# Shaping a nanobody against an SgcJ/EcaC family protein

The target was an SgcJ/EcaC family oxidoreductase from Desulfonatronovibrio, or possibly one domain of it. The site took in a loop from Leu40 to Arg45, a helical face carrying Glu53, Tyr54, Phe57 and Leu61, strands and a turn between Val89 and Pro99, and Leu122 and Asp125 near the C-terminus.

Target sequence: MEEKTKVSDRLKEWCQALKSADPENILACYDVHASLLPTLSSRIRRTRPELREYFEFLVQLEPGCTVQDEHVRIYGDIAINSGSYTFHVSKGGDRAAVPARFTFVYRNTGDNWLIVEHHSSLFPDD

The binder was a 113-residue nanobody, with starting sequence: QVQLQESGGGLVQAGGSLRLSCAASGNIDSLIYVGWYRQAPGKEREFVAAILNGRYTFYADSVKGRFTISRDNAKNTVYLQMNSLKPEDTAVYYCASGLRDYWGQGTQVTVSS

Folding the sequences together gives this model.
Amino acid sequence: MEEKTKVSDRLKEWCQALKSADPENILACYDVHASLLPTLSSRIRRTRPELREYFEFLVQLEPGCTVQDEHVRIYGDIAINSGSYTFHVSKGGDRAAVPARFTFVYRNTGDNWLIVEHHSSLFPDD
Amino acid sequence: QVQLQESGGGLVQAGGSLRLSCAASGNIDSLIYVGWYRQAPGKEREFVAAILNGRYTFYADSVKGRFTISRDNAKNTVYLQMNSLKPEDTAVYYCASGLRDYWGQGTQVTVSS
């Protein structure tokens, strides 16, 4: 119960980090060896500089995030949260909503859950 | 390195149309975000339109309803269709990938009254 709430809070904090428009705040959510399969890039990011490159691009779109669905499962020091969220992005005063689906895998590093794997994909068309 | 090549500029009368092209070579991520910007003499470069992931489009208020941005994945090219052109649209138009990381050399658009 309490551990599931902590993992769910990490996603809320990740969404807040997006709003901060500071790539280092977003990166702080990730383990140094994390992998990212991002929504808006075809390249898988497997190093800290590669993750930074993606988030440096993303923050220029003034991103925000709303979570529609999540499902937390805990397996010892590993947790998985999967579901759907919508990115809210802006450019030139114009806005877009980008619906997506996610899987976050976390590892407990004592008192904190850090992202070790993140897959985000566009929500499919019907 | 990514290289961007603009084409399609020219001289057109007010009310006319032009279609600009931004062809990219190099990195496959080069067309994830493509923005069109313009700079009139003595003015700062300003945002015109952008396309994100081939799906999500953004327009400056001054061009909404007149300009349309699109991407042709097969040709690795982004287009800016400019209709109902006005003299105030006169500028050098630049395409940029990655929000400002890679720029083309620009193409002149001149709209006569």

Numbering runs sequentially along each chain, without an antibody scheme, and every mutation is in the binder. All structures and binding effects here are model predictions, not experimental findings.

## The binding loops and the target's helical face

The first variant, R100P, replaced a CDR3 arginine that only grazed the target's Gln60. It was predicted to bind more tightly than the starting design and became the current lead. Pro100 made no steady contact, though the binder's Tyr33 now reached the target's Lys91. Proline restricts the backbone, so it may have helped by stiffening the loop.

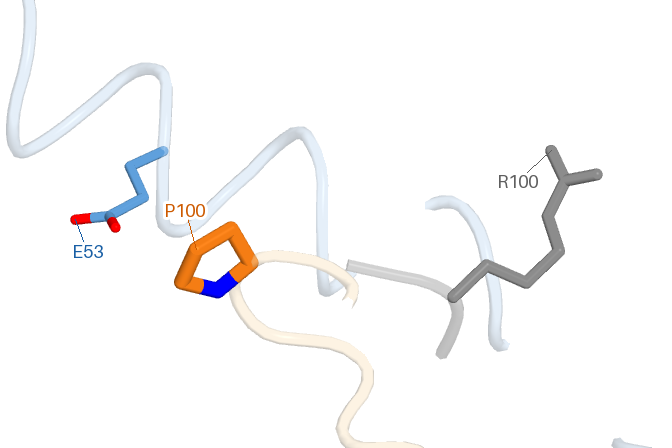
R100P near the target's Glu53, with the old binder laid onto the new pose, the old side chain in gray, the new in orange and target residues in blue. These views use one predicted model apiece and draw its polar contacts as dashes; the discussion ignores those that don't recur across predictions.

Next came N53L+Y59Q+L99V. On the target, Asn53 had touched Leu40, Tyr59 had made a backbone hydrogen bond to Asp94, and Leu99 had rested on Glu53, Tyr54 and Phe57. Predicted binding improved, and all three were carried forward. Gln59 and Val99 kept their predecessors' partners, while Leu53 added the target's Val98 and Leu122. Leucine plausibly suited that greasy patch better than asparagine, but no mutation was tried alone.

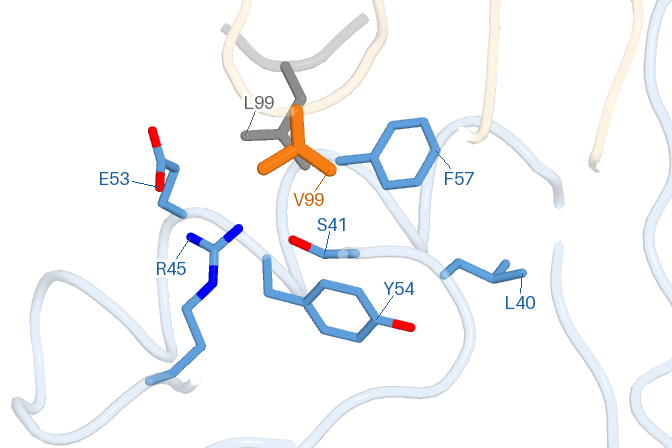
L99V beside the target's Glu53, Tyr54 and Phe57.

S30R+L53V changed that leucine along with a serine that brushed the target's Ser42. The model judged it likely to bind far more loosely, and it was dropped. The shorter Val53 reached only the target's Leu40. Arg30 formed a salt bridge with the target's Glu53 but sat near its positively charged Arg43. Lost packing, repulsion or both could have been responsible.

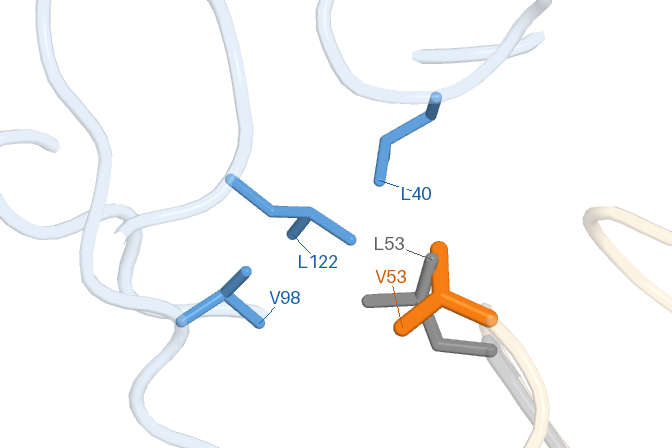
L53V with the target's Leu40, Val98 and Leu122.

Y33D+R55Y+F58N altered Tyr33, which lay on the target's Phe57 and Leu61; Arg55, which paired with its Asp125; and Phe58, which spread across its Val89 to Ala96 segment. Relative to the current lead, this was predicted to be a far poorer binder. The model could not place it confidently, so there were no new contacts to interpret. Losing the original rings and a charge pair together may have been too much.

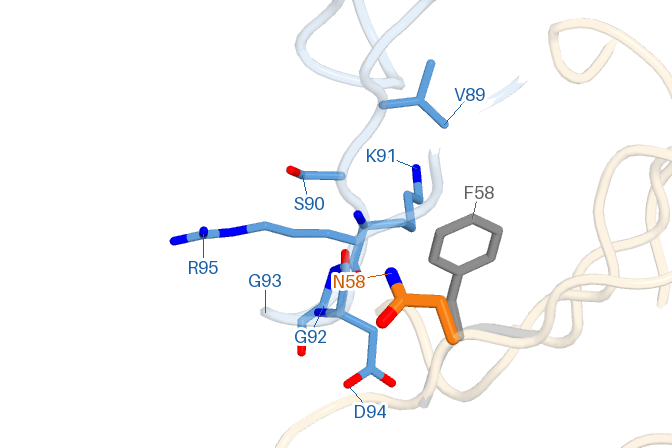
F58N by the target's Val89 to Arg95, with the variant laid onto the earlier design's pose.

V99A trimmed the valine resting on the target's Glu53, Tyr54 and Phe57. It was predicted to underperform the current lead by a wide margin. Ala99 lost Glu53, and packing slipped elsewhere, despite a new salt bridge from the binder's Asp101 to the target's Arg45. A lone methyl group was probably too small to fill this spot.

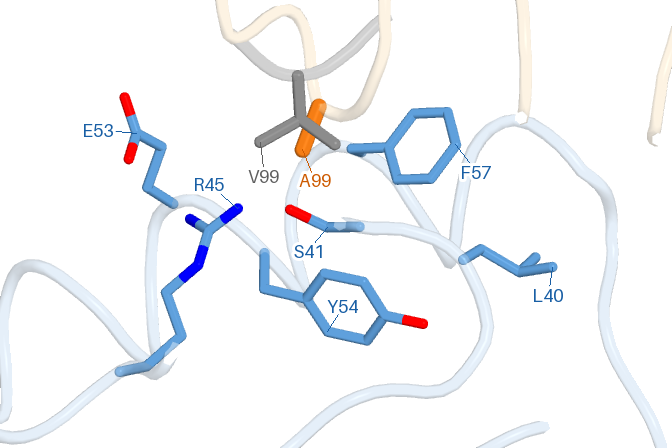
V99A beside the target's Glu53, Tyr54 and Phe57.

## CDR2 on the strands, CDR1 by the loop

S30F+Y56W changed the serine near the target's Ser42 and a tyrosine that lay on its Ala96 and Val98, hydrogen-bonding to the Ala97 backbone. This binder was predicted to grip the target better and became the current lead. Trp56 kept those contacts and added Leu122. Phe30 found no steady partner, but neighboring Asp29 gained hydrogen bonds to the target's Ser41 and Ser42. Either the larger ring or a resettled CDR1 could have helped.

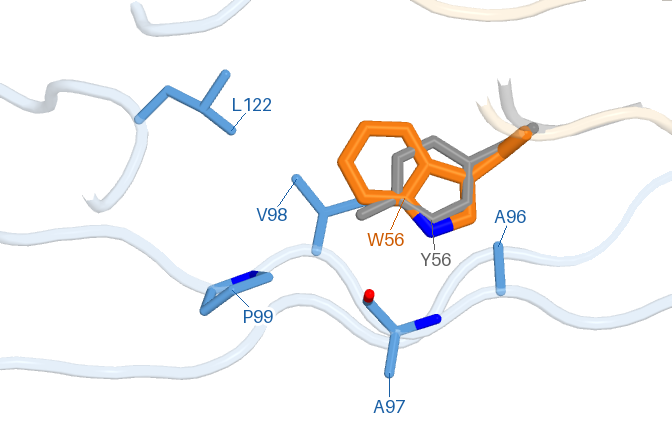
Y56W with the target's Ala96 to Pro99 and Leu122.

W56S then removed the ring covering the target's Ala96, Val98 and Leu122. It produced roughly equivalent predicted binding, and the lead kept its tryptophan. Ser56 hardly met Ala96, while the binder's Leu53 picked up the target's Val98, perhaps compensating. The ring appeared dispensable, which cautions against crediting it for the previous gain.

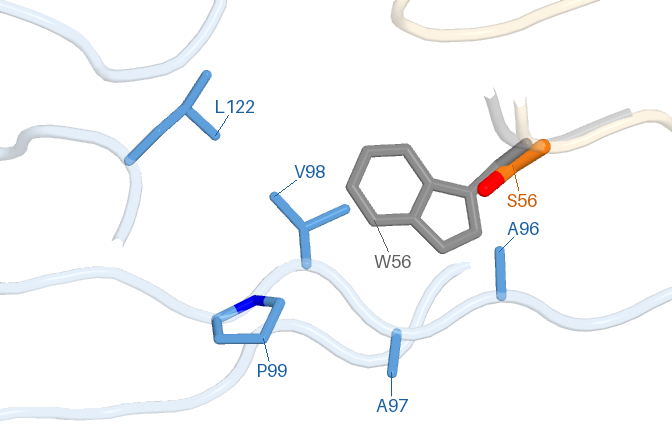
W56S with the target's Ala96 to Pro99 and Leu122.

F58W enlarged the ring lying on the target's Val89, Lys91, Asp94, Arg95 and Ala96. Predicted binding was impaired. Trp58 still packed broadly and hydrogen-bonded to the Asp94 backbone, but the binder's Trp56 and Gln59 lost their hydrogen bonds, and its Phe47 left the target's Gly92. The extra bulk seemed to unsettle its neighbors.

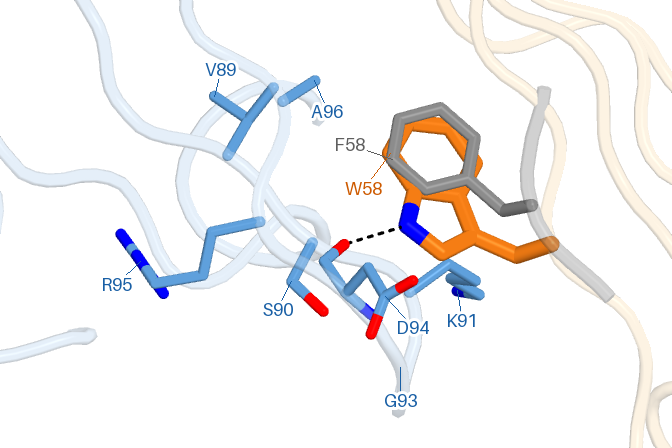
F58W against the target's Val89 to Ala96 segment.

N27S swapped a CDR1 asparagine that had no steady partner. The model put its binding about on par with the current lead, and it was not kept. Ser27 only skimmed the target's Ser42, consistent with a position at the rim of the interface.

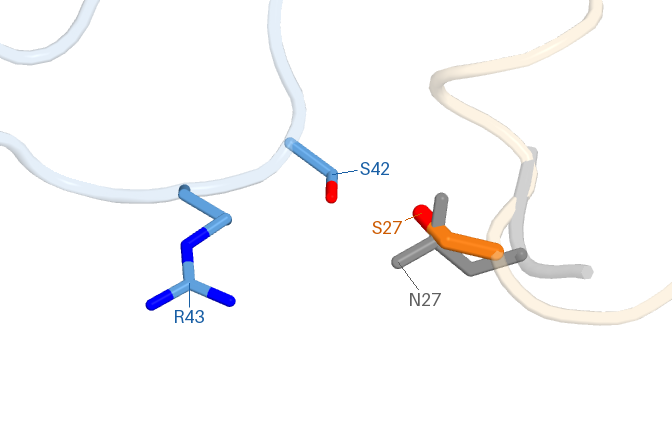
N27S near the target's Ser42 and Arg43.

## Around the target's Phe57

Y33L+G98S replaced the tyrosine on the target's Phe57 and Leu61, and a glycine just touching Phe57. Relative to the current lead, it was a far poorer binder in the model. Leu33 kept Phe57 but traded Leu61 for the target's Lys91, and Ser98 merely brushed its Gln60. Leucine may have been a poor substitute for a flat ring, though the serine could also have contributed.

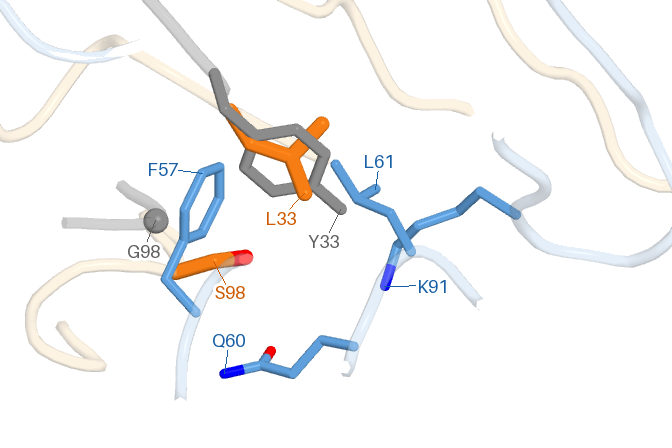
Y33L+G98S with the target's Phe57, Gln60, Leu61 and Lys91.

Y33S changed the same tyrosine alone. It was predicted to fall far short of the current lead. Ser33 touched only the target's Phe57, and the binder's Asp29 and Trp56 also lost contacts. This suggested that the tyrosine both covered the hydrophobic helix surface and steadied the wider pose.

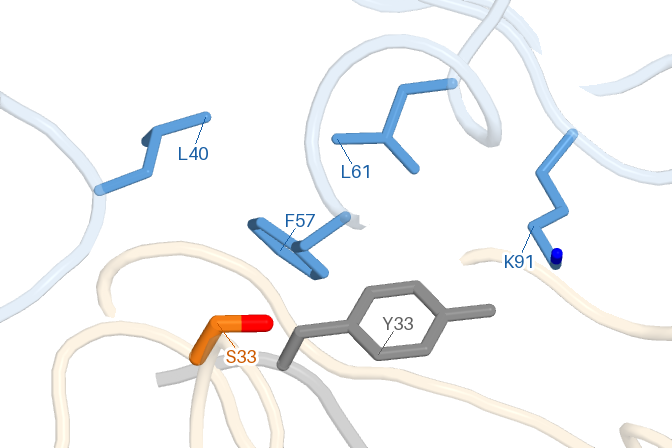
Y33S with the target's Leu40, Phe57, Leu61 and Lys91.

L53I+G98S combined a change to the leucine on the target's Leu40 and Leu122 with serine for the glycine by its Phe57. This binder was predicted to grip the target worse. Ile53 kept both partners and Ser98 hydrogen-bonded to the target's Gln60, but the binder's Asp29 lost contacts with the target's Ser41 and Ser42. A shift in the pose may have outweighed the gains, and neither mutation could be singled out.

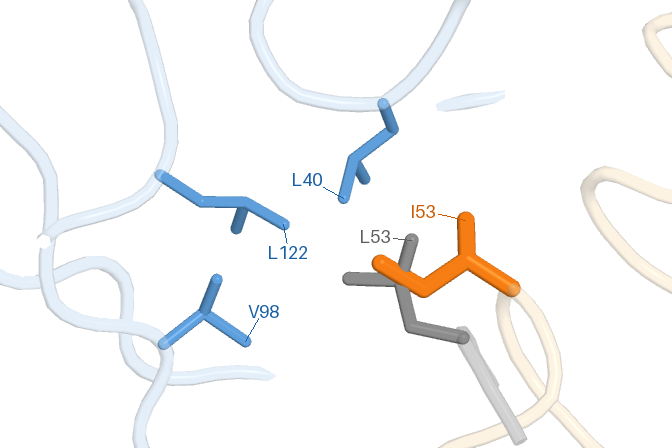
L53I with the target's Leu40, Val98 and Leu122.

Y33E+R55Y+V99F changed the tyrosine on the target's Phe57 and Leu61, the arginine paired with its Asp125, and the valine on its Glu53, Tyr54 and Phe57. It produced far looser predicted binding. Glu33 formed a salt bridge with the target's Lys91 instead, Tyr55 had no steady partner, and Phe99 touched only Phe57. The new charge pair apparently could not make up for those losses.

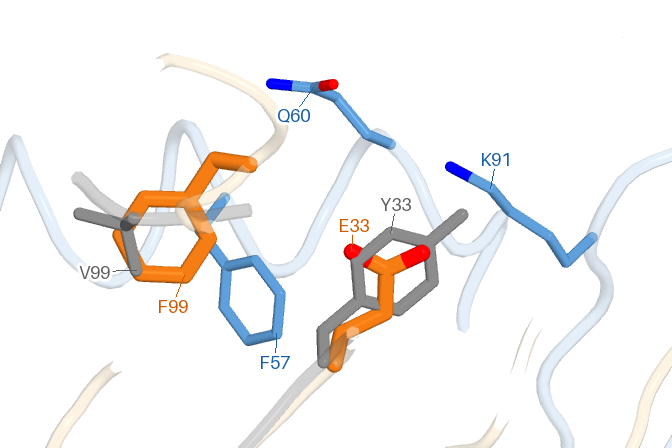
V99F and Y33E with the target's Phe57, Gln60 and Lys91, the old binder laid onto the new pose.

## The target's Ser41, Ser42 and Asp125

D29W+W56F replaced the aspartate hydrogen-bonded to the target's Ser41 and Ser42, and the tryptophan on its Ala96, Val98 and Leu122. Predicted binding was severely impaired. Trp29 made no lasting contact, and Phe56 kept only Ala96 and Val98. Since even serine had been tolerated at position 56, losing the aspartate was the likelier cause.

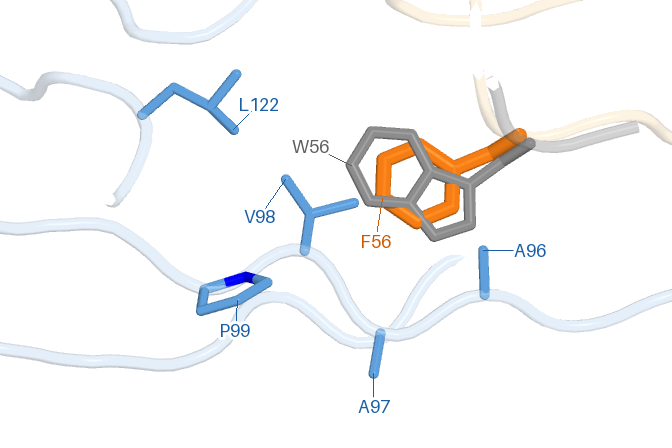
W56F with the target's Ala96 to Pro99 and Leu122.

R55S changed only the arginine paired with the target's Asp125. The model judged it likely to bind far more loosely. Ser55 made no steady contact, and the binder's Asp29 lost some of its hold on the target's Ser41 and Ser42. A short, neutral side chain could not replace the salt bridge, which probably helped anchor the pose.

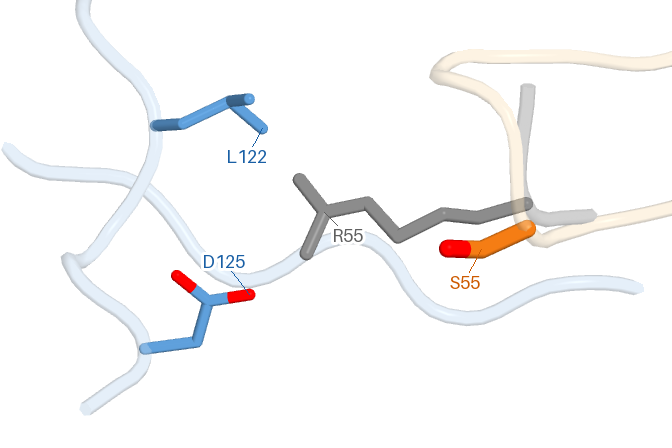
R55S near the target's Leu122 and Asp125.

R55N+G98Y changed that arginine together with the glycine by the target's Phe57. Relative to the current lead, it was predicted to be a much poorer binder. Asn55 found no partner. Tyr98 packed on Phe57, but the binder's Val99 lost the target's Glu53 and Tyr54. The missing salt bridge may have been enough, with crowding in CDR3 a possible further cost.

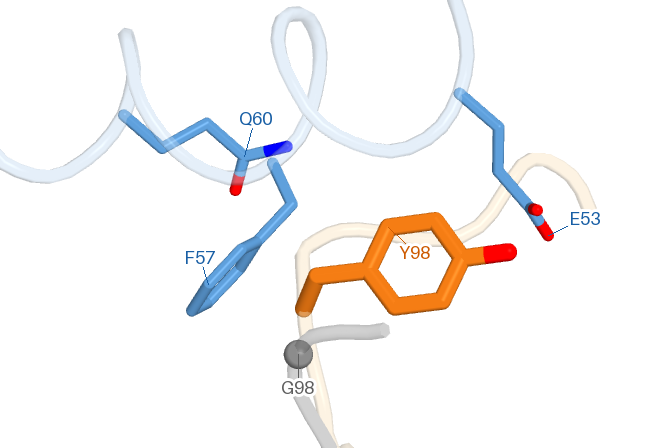
G98Y with the target's Glu53, Phe57 and Gln60.

## What this target wants

The best design carried S30F+N53L+Y56W+Y59Q+L99V+R100P. It had a confidently modelled interface and was predicted to bind far better than the start.

Final sequence: QVQLQESGGGLVQAGGSLRLSCAASGNIDFLIYVGWYRQAPGKEREFVAAILLGRWTFQADSVKGRFTISRDNAKNTVYLQMNSLKPEDTAVYYCASGVPDYWGQGTQVTVSS

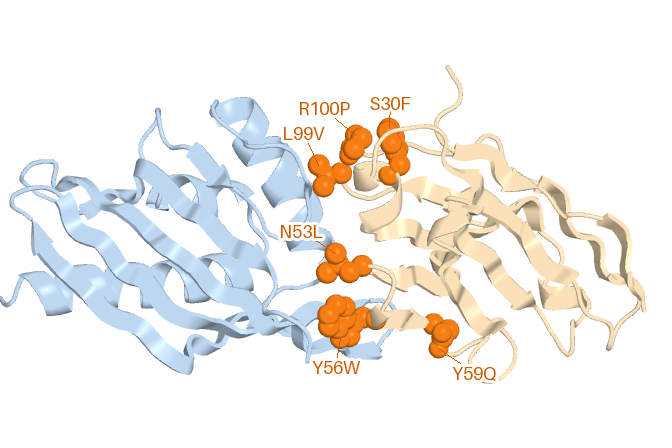
The whole final complex, with the target in pale blue, the binder in pale orange and side chains that differ from the start as orange spheres.

The predictions favored a binder with Tyr33 on the target's Phe57 and Leu61, Val99 against its Glu53, Tyr54 and Phe57, Phe58 across its Val89 to Ala96 segment, and Arg55 paired with its Asp125. Single mutations supported each of these. Evidence from combined mutations also pointed to an aspartate at binder position 29 for the target's serines, and a leucine at 53 for its hydrophobic Leu40 and Leu122. Binder positions 27 and 56 tolerated serine.

The predictions argued against shrinking binder residues 33 or 99, enlarging Phe58 to tryptophan, or removing the positive charge at 55. Every replacement of the binder's Gly98 also fared worse, though none was tried alone. New salt bridges and hydrogen bonds did not rescue variants that had given up established contacts.